Redesigning a nanobody against a Bacillales carrier domain

The target was a carrier domain-containing protein from Bacillales, possibly one domain of a larger chain. Its sequence was: MNKEKMIELVKVAINDVLNDEDKTITDSTKLFEDLDLDSTSIIELLMALEDNIPELSIDPEDLRAEHFESVNTLADYALNHMGEKVY

The site spanned the target's F32, the stretch from D36 to L46 and the stretch from P60 to F68. These helices and loops mixed hydrophobic side chains with several acidic ones and the basic R64.

The binder was a 125-residue nanobody, which began as: QVQLQESGGGLVQPGGSLRLSCAASGFTVSTINMGWFRQAPGKEREFVAASYPAFRATNYADSVKGRFTISTDNAKNTVYLQMNSLNSGDTAVYYCAAATDDYFRGTREESYDYWGQGTQVTVSS

Backbone model:
Amino acid sequence: MNKEKMIELVKVAINDVLNDEDKTITDSTKLFEDLDLDSTSIIELLMALEDNIPELSIDPEDLRAEHFESVNTLADYALNHMGEKVY
Amino acid sequence: QVQLQESGGGLVQPGGSLRLSCAASGFTVSTINMGWFRQAPGKEREFVAASYPAFRATNYADSVKGRFTISTDNAKNTVYLQMNSLNSGDTAVYYCAAATDDYFRGTREESYDYWGQGTQVTVSS
């Protein structure tokens, strides 16, 4: 899994939640300010990511707003939580 | 100089209502995660409710969902907990808490940096 592939998976998950194909989503798109996501949409986004990426493990108690700043930061977060990467 | 001061506790009959207030100084309640916890005698402190402004979200413990409502008054820099349909299981000291980190729906007390002194709520006939 590389960053470019993860960004595409994040974009797919966002489109699944928003169901708005007219929106342009880039790696710099801001999740709250540009997409106006609410708490229900954030939960749905996390579920979509975990459904599409079996190796991904997200602990909701450790998530902070900085992880959802942009598509790019969410992709970085997800890459760092792909399977057991720490010995 | 962050300070949180709870008020509004007291004695109430089963089925009654009570509104707790948490006056805050040193930060703005509308931009910070604010939570309510409670501790019954002989029990661990447990999560009750919180607001998460960065996510436009609230969370409630299952035992209070539908009966309690967290809200804010930005002009007074105050957070409220409206408690309805109270029962004996709601008897506890209620604490207001604030977190400087913007946790997504955090419920653990370790995520909260500042605490009030608590206000007693007693539900009895």

Numbering is sequential along each chain, with no antibody scheme applied. Every structure and outcome here was computed, and none was measured in a laboratory. Each step changed the incumbent, the best design so far, and was compared with it.

1. The binder received A to M at position 57 in CDR2 and G to L at position 106 in CDR3. The old residues only grazed the target's S39 and E61, respectively. The variant was predicted to bind worse and was dropped. It had no reliable pose, but either larger side chain may have crowded the interface.

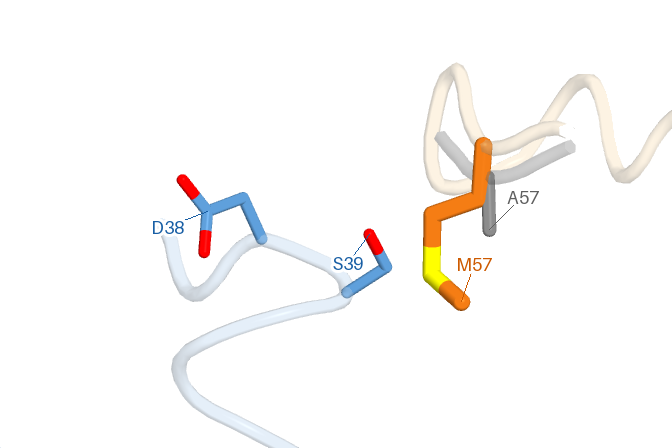
A to M at position 57, overlaid on the earlier pose near target D38 and S39, with the old side chain gray, the new one orange and target residues blue. Each close-up shows one of several predicted models, with close polar atoms joined by dashes; the text counts only contacts that most of the models share.

2. Next came F to W at position 55 in CDR2 and T to V at position 107 in CDR3. F55 lay against the target's F32, I42, R64, A65 and F68, while T107 hydrogen-bonded to its E61. Predicted binding was weaker, so the incumbent stayed. The pose was uncertain, though tryptophan may have been too bulky, and valine lacks threonine's hydrogen-bonding hydroxyl.

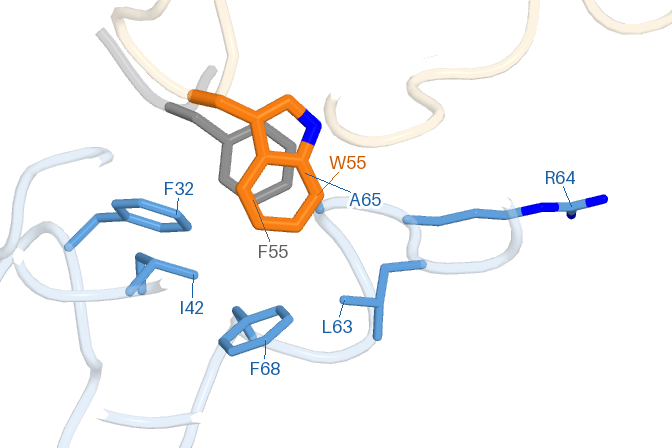
F to W at position 55, with target F32, I42, R64, A65 and F68.

3. In CDR3, D to E at position 101 was paired with D to Q at position 102. D101 formed a salt bridge with the target's R64, and D102 a backbone hydrogen bond with its A65. Predicted binding was about the same, and neither change was kept. No dependable pose emerged, but glutamate preserves the charge, and a backbone bond can survive a side-chain swap.

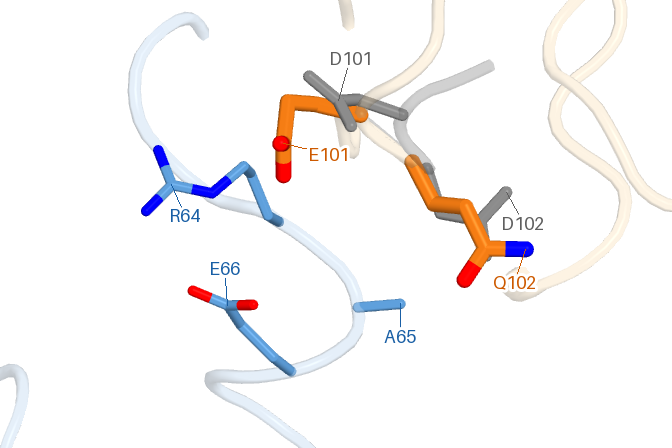
D to E at position 101 and D to Q at position 102, with target R64, A65 and E66.

4. The lone change was D to N at position 101, the salt-bridge partner of the target's R64. This variant was predicted to bind worse and was discarded. Its placement was uncertain, but asparagine is a similarly sized, neutral residue, so the lost charge probably mattered.

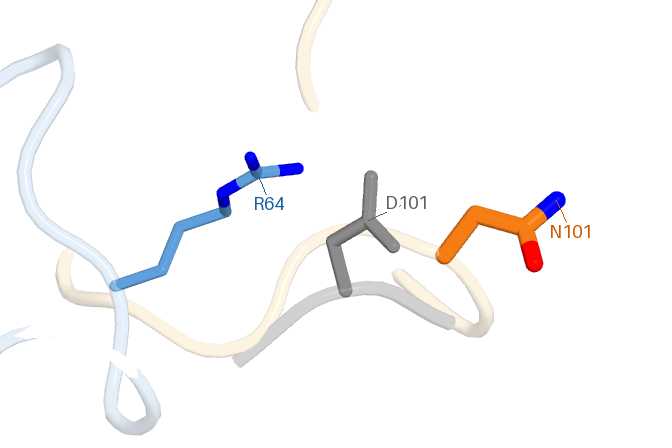
D to N at position 101, overlaid on the earlier pose beside target R64.

5. This step combined Y to T at position 52 in CDR2 with R to L at position 105 in CDR3. Y52 had no consistent target contact, and R105 rested against the target's I43. Predicted binding was stronger, making this the incumbent. L105 lay against the target's P60 and E61, and the binder's Y103 gained contact with target D62. Leucine may have seated the loop better, though T52, still without steady contact, could have helped indirectly.

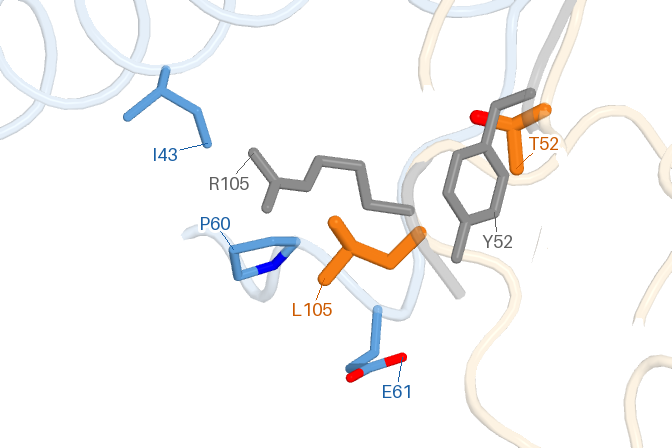
R to L at position 105 and Y to T at position 52, with target I43, P60 and E61.

6. The changes were A to G at position 57 and D to E at position 101. A57 brushed the target's S39, and D101 by now only skimmed its R64. The design was predicted to bind better, and both were kept. E101 packed against R64 and formed a salt bridge with it. G57 still just brushed S39, but the binder's F55 gained a backbone hydrogen bond to that serine. Glutamate's reach, glycine's flexibility or both may have been responsible.

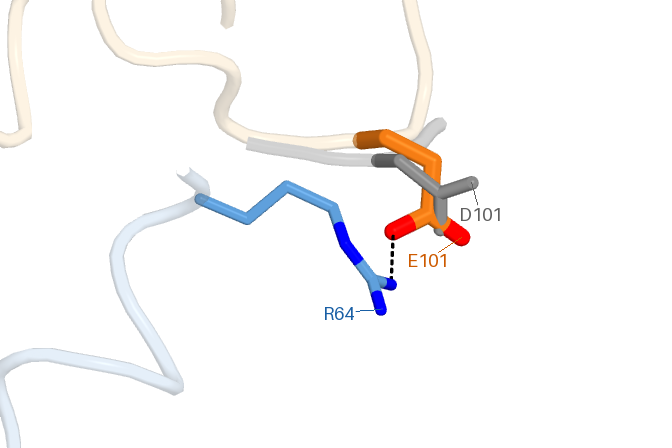
D to E at position 101, with target R64.

7. F to L at position 104 altered a CDR3 residue that contacted the target's S39, I42, I43, P60 and L63. Predicted binding was stronger, and leucine was carried forward. It retained S39, I42 and L63, including a backbone hydrogen bond to L63, but gave up I43 and P60. A compact hydrophobic side chain apparently fitted better despite touching less.

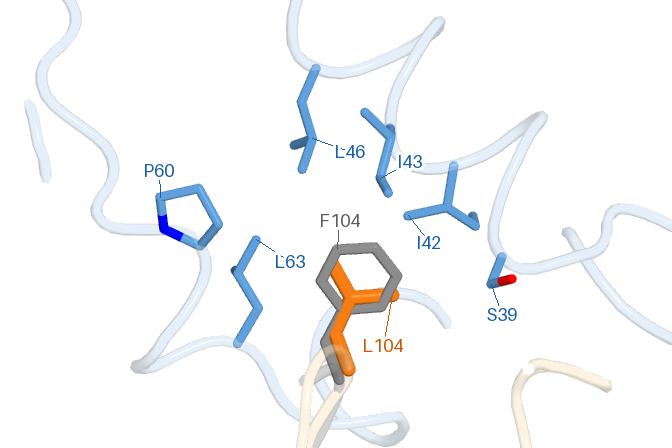
F to L at position 104, with target S39, I42, I43, L46, P60 and L63.

8. D to Q at position 102 was tried alone, where the binder's backbone bonded to the target's A65. Predicted binding was essentially unchanged, and the incumbent stood. The bond persisted, while the binder's E101 came near the like-charged target E66. The side chain at 102 seemed to matter little.

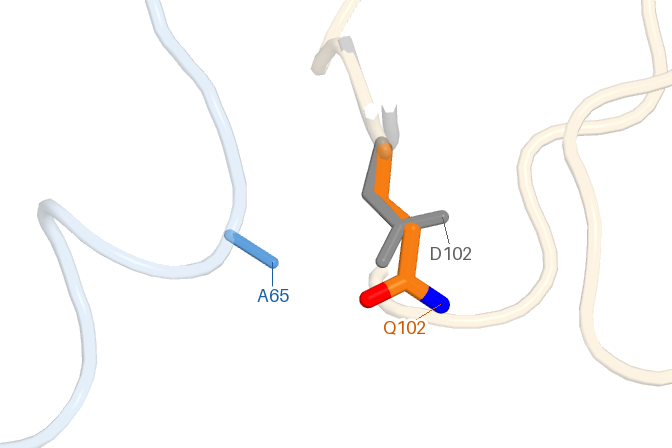
D to Q at position 102, with target A65.

9. The binder took G to A at position 57, L to R at position 105 and S to T at position 111 in CDR3. G57 grazed the target's S39, L105 lay against its P60 and E61, and S111 had no steady contact. The result was predicted to bind worse and was set aside. R105 added a salt bridge to E61, but the binder's F55 and L104 both lost their packing on S39. That loss may have outweighed the bridge, though no single change could be blamed.

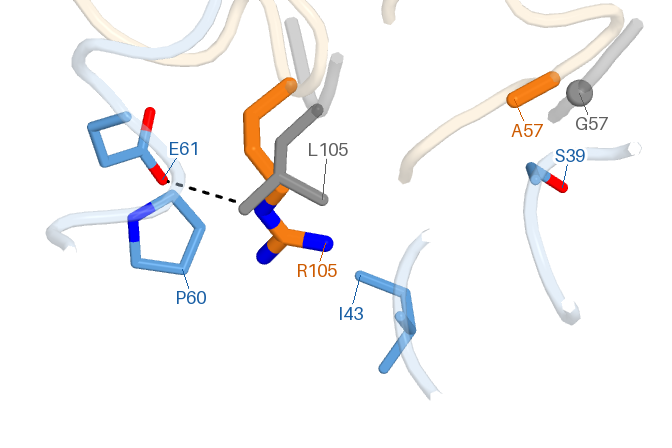
L to R at position 105 and G to A at position 57, with target S39, I43, P60 and E61.

10. F to Y at position 55 came with R to H at position 108 in CDR3. F55 sat among the target's F32, S39, I42, R64, A65 and F68, while R108 touched its E61 and formed a salt bridge with its D62. Predicted binding was much weaker, and both were rejected. No trustworthy pose was found. Tyrosine's hydroxyl may have suited the largely hydrophobic patch poorly, and the shorter, mostly neutral histidine would struggle to keep the bridge.

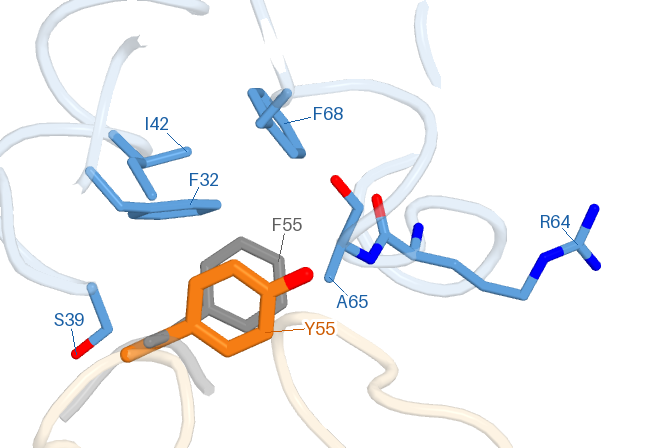
F to Y at position 55, with target F32, S39, I42, R64, A65 and F68.

11. The next pair was E to D at position 101 and L to G at position 105. E101 bridged to the target's R64, and L105 covered its P60 and E61. The variant was predicted to bind far worse and went no further. With the pose unresolved, shorter reach at 101 and lost packing at 105 were both plausible causes.

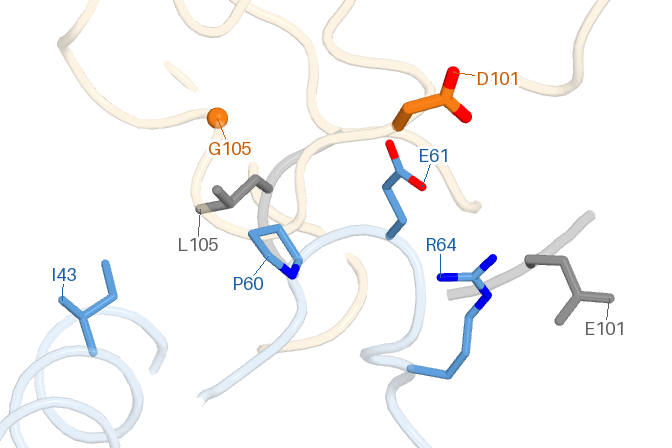
L to G at position 105 and E to D at position 101, with target I43, P60, E61 and R64.

12. L to M at position 104 replaced the leucine nestled against the target's S39, I42 and L63. Predicted binding was weaker, so leucine remained. Methionine kept the packing and backbone bond with L63 but traded S39 and I42 for L46 and P60. Its flexible, unbranched chain probably filled the space less well.

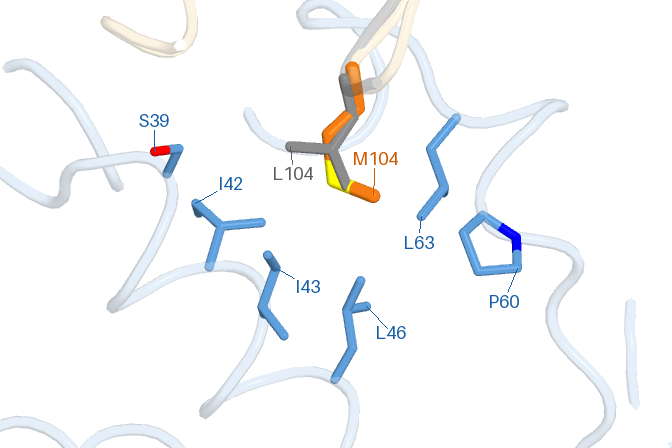
L to M at position 104, with target S39, I42, I43, L46, P60 and L63.

13. F to V at position 55 accompanied L to F at position 105. F55 occupied the target patch around F32, I42 and F68, and L105 touched the target's P60 and E61. The design was predicted to bind much worse and was abandoned. It could not be placed with confidence. Valine may have left a gap, or the ring at 105 may have been too large.

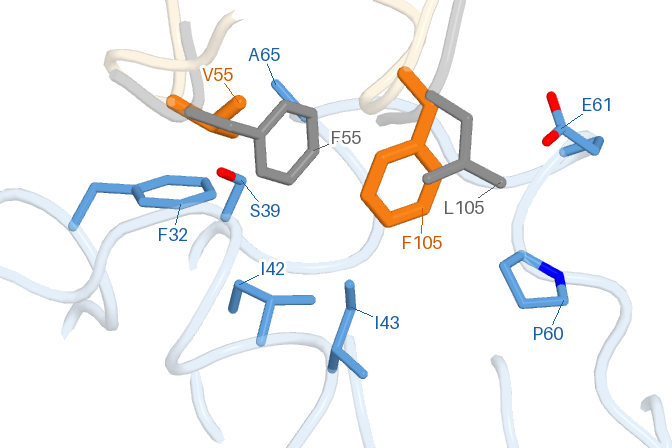
F to V at position 55 and L to F at position 105, with target F32, S39, I42, P60 and E61.

14. This step joined I to R at position 32 in CDR1, D to Q at position 102 and S to D at position 111. The binder's I32 and S111 had no steady contacts, while D102 held the backbone bond to the target's A65. Predicted binding was stronger, and the variant became the incumbent. Q102 kept that bond, R32 made no steady contact, and D111 only grazed the target's E61. These contacts did not explain the gain. Since Q102 alone had made no difference, the other changes or the combination probably contributed.

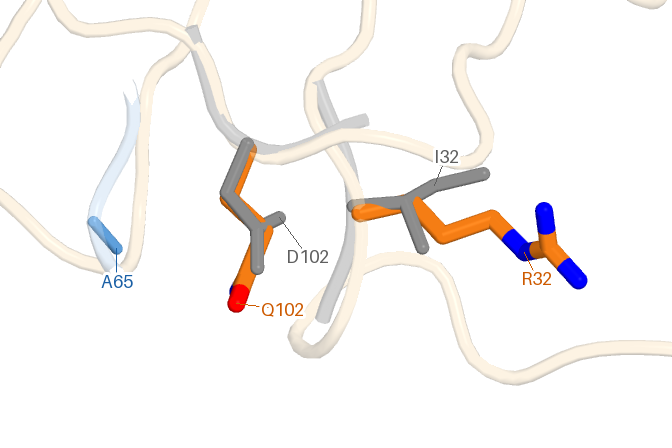
D to Q at position 102 and I to R at position 32, with target A65.

15. Y to D at position 103 exchanged a CDR3 ring that lay against the target's D62 and R64. The variant was predicted to bind far worse, and tyrosine stayed. D103 formed a salt bridge with R64, and the binder's L104 picked up target P60, but the ring's packing was gone. That loss, perhaps with repulsion from nearby acidic target residues, likely outweighed the bridge.

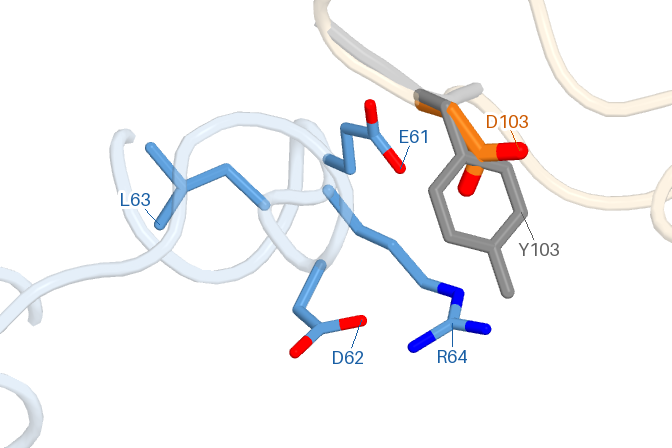
Y to D at position 103, with target E61, D62, L63 and R64.

16. The changes were A to P at position 54 in CDR2, Y to F at position 103 and T to S at position 107. A54 skimmed the target's F32 and A65, Y103 contacted its D62 and R64, and T107 hydrogen-bonded to its E61. Predicted binding was weaker, and none was kept. P54 packed against A65 and S107 preserved the hydrogen bond, while F103 held R64 but lost D62. The missing hydroxyl may have mattered, as may proline's rigidity or serine's smaller size.

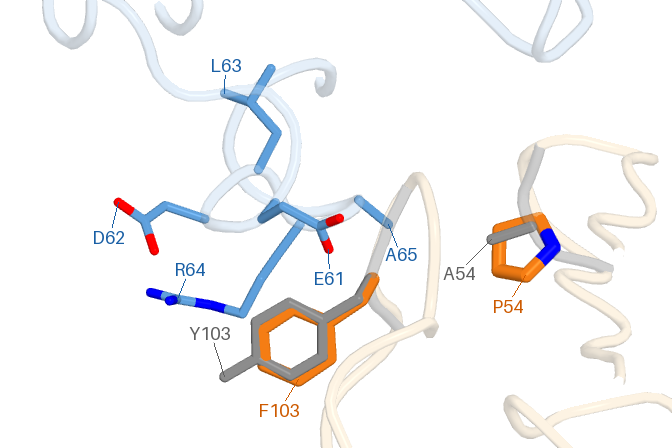
Y to F at position 103 and A to P at position 54, with target D62, R64 and A65.

17. Y to R at position 103 was combined with L to R at position 104. Y103 rested on the target's D62 and R64, and L104 on its S39, I42 and L63. The variant was predicted to bind much worse and was dropped. No credible pose resulted, but arginine at 104 would put charge against hydrophobic residues, and at 103 it could repel R64.

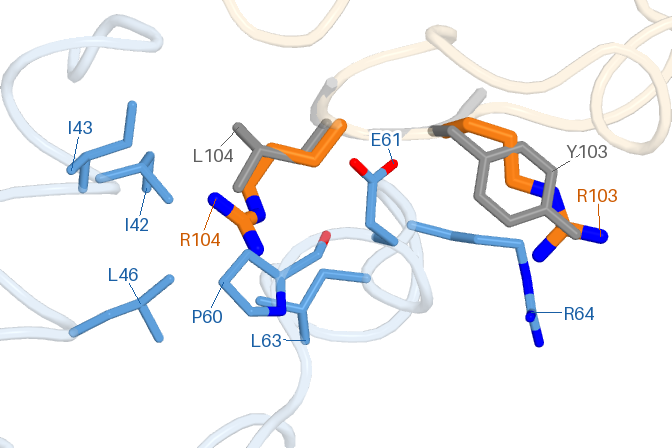
L to R at position 104 and Y to R at position 103, overlaid on the earlier pose with target I42, L46, D62, L63 and R64.

The best design came from step 14 and was predicted to bind far better than the start, with a confidently modelled interface. It carried R32, T52, G57, E101, Q102, L104, L105 and D111. Its sequence was: QVQLQESGGGLVQPGGSLRLSCAASGFTVSTRNMGWFRQAPGKEREFVAASTPAFRGTNYADSVKGRFTISTDNAKNTVYLQMNSLNSGDTAVYYCAAATEQYLLGTREEDYDYWGQGTQVTVSS

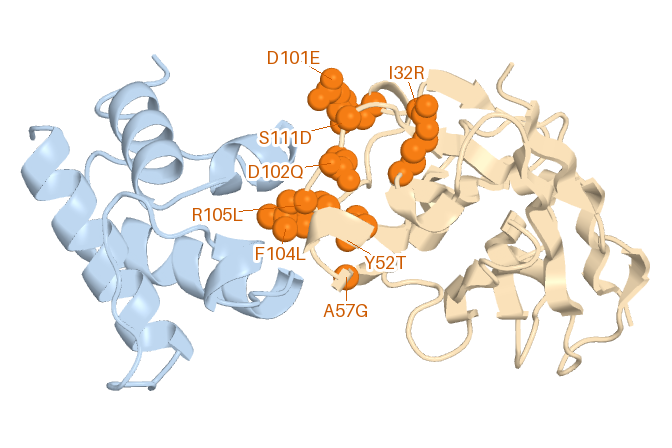
The final complex, with the target pale blue, the binder pale orange and side chains that differ from the start as orange spheres.

The predictions favored a hydrophobic center: phenylalanine at binder position 55 against target F32, I42 and F68, and leucine at 104 against target S39, I42 and L63. Beside these, they favored tyrosine at 103 over target D62 and R64, and leucine at 105 over target P60 and E61.

Around that center, the favored design paired binder E101 with target R64, binder R108 with target D62, and binder R56 with target D36, though R56 was never varied. Binder T107 hydrogen-bonded to target E61, and the binder's backbone at 55, 102 and 104 bonded to target S39, A65 and L63, respectively. Position 102 accepted aspartate or glutamine.

The clearest things to avoid, by prediction, were neutralizing 101, putting methionine or phenylalanine at 104, and trading the ring at 103 for aspartate. Replacing F55 or enlarging G57 also looked unfavorable, though only alongside other changes. New salt bridges did not rescue predicted binding when packing was lost.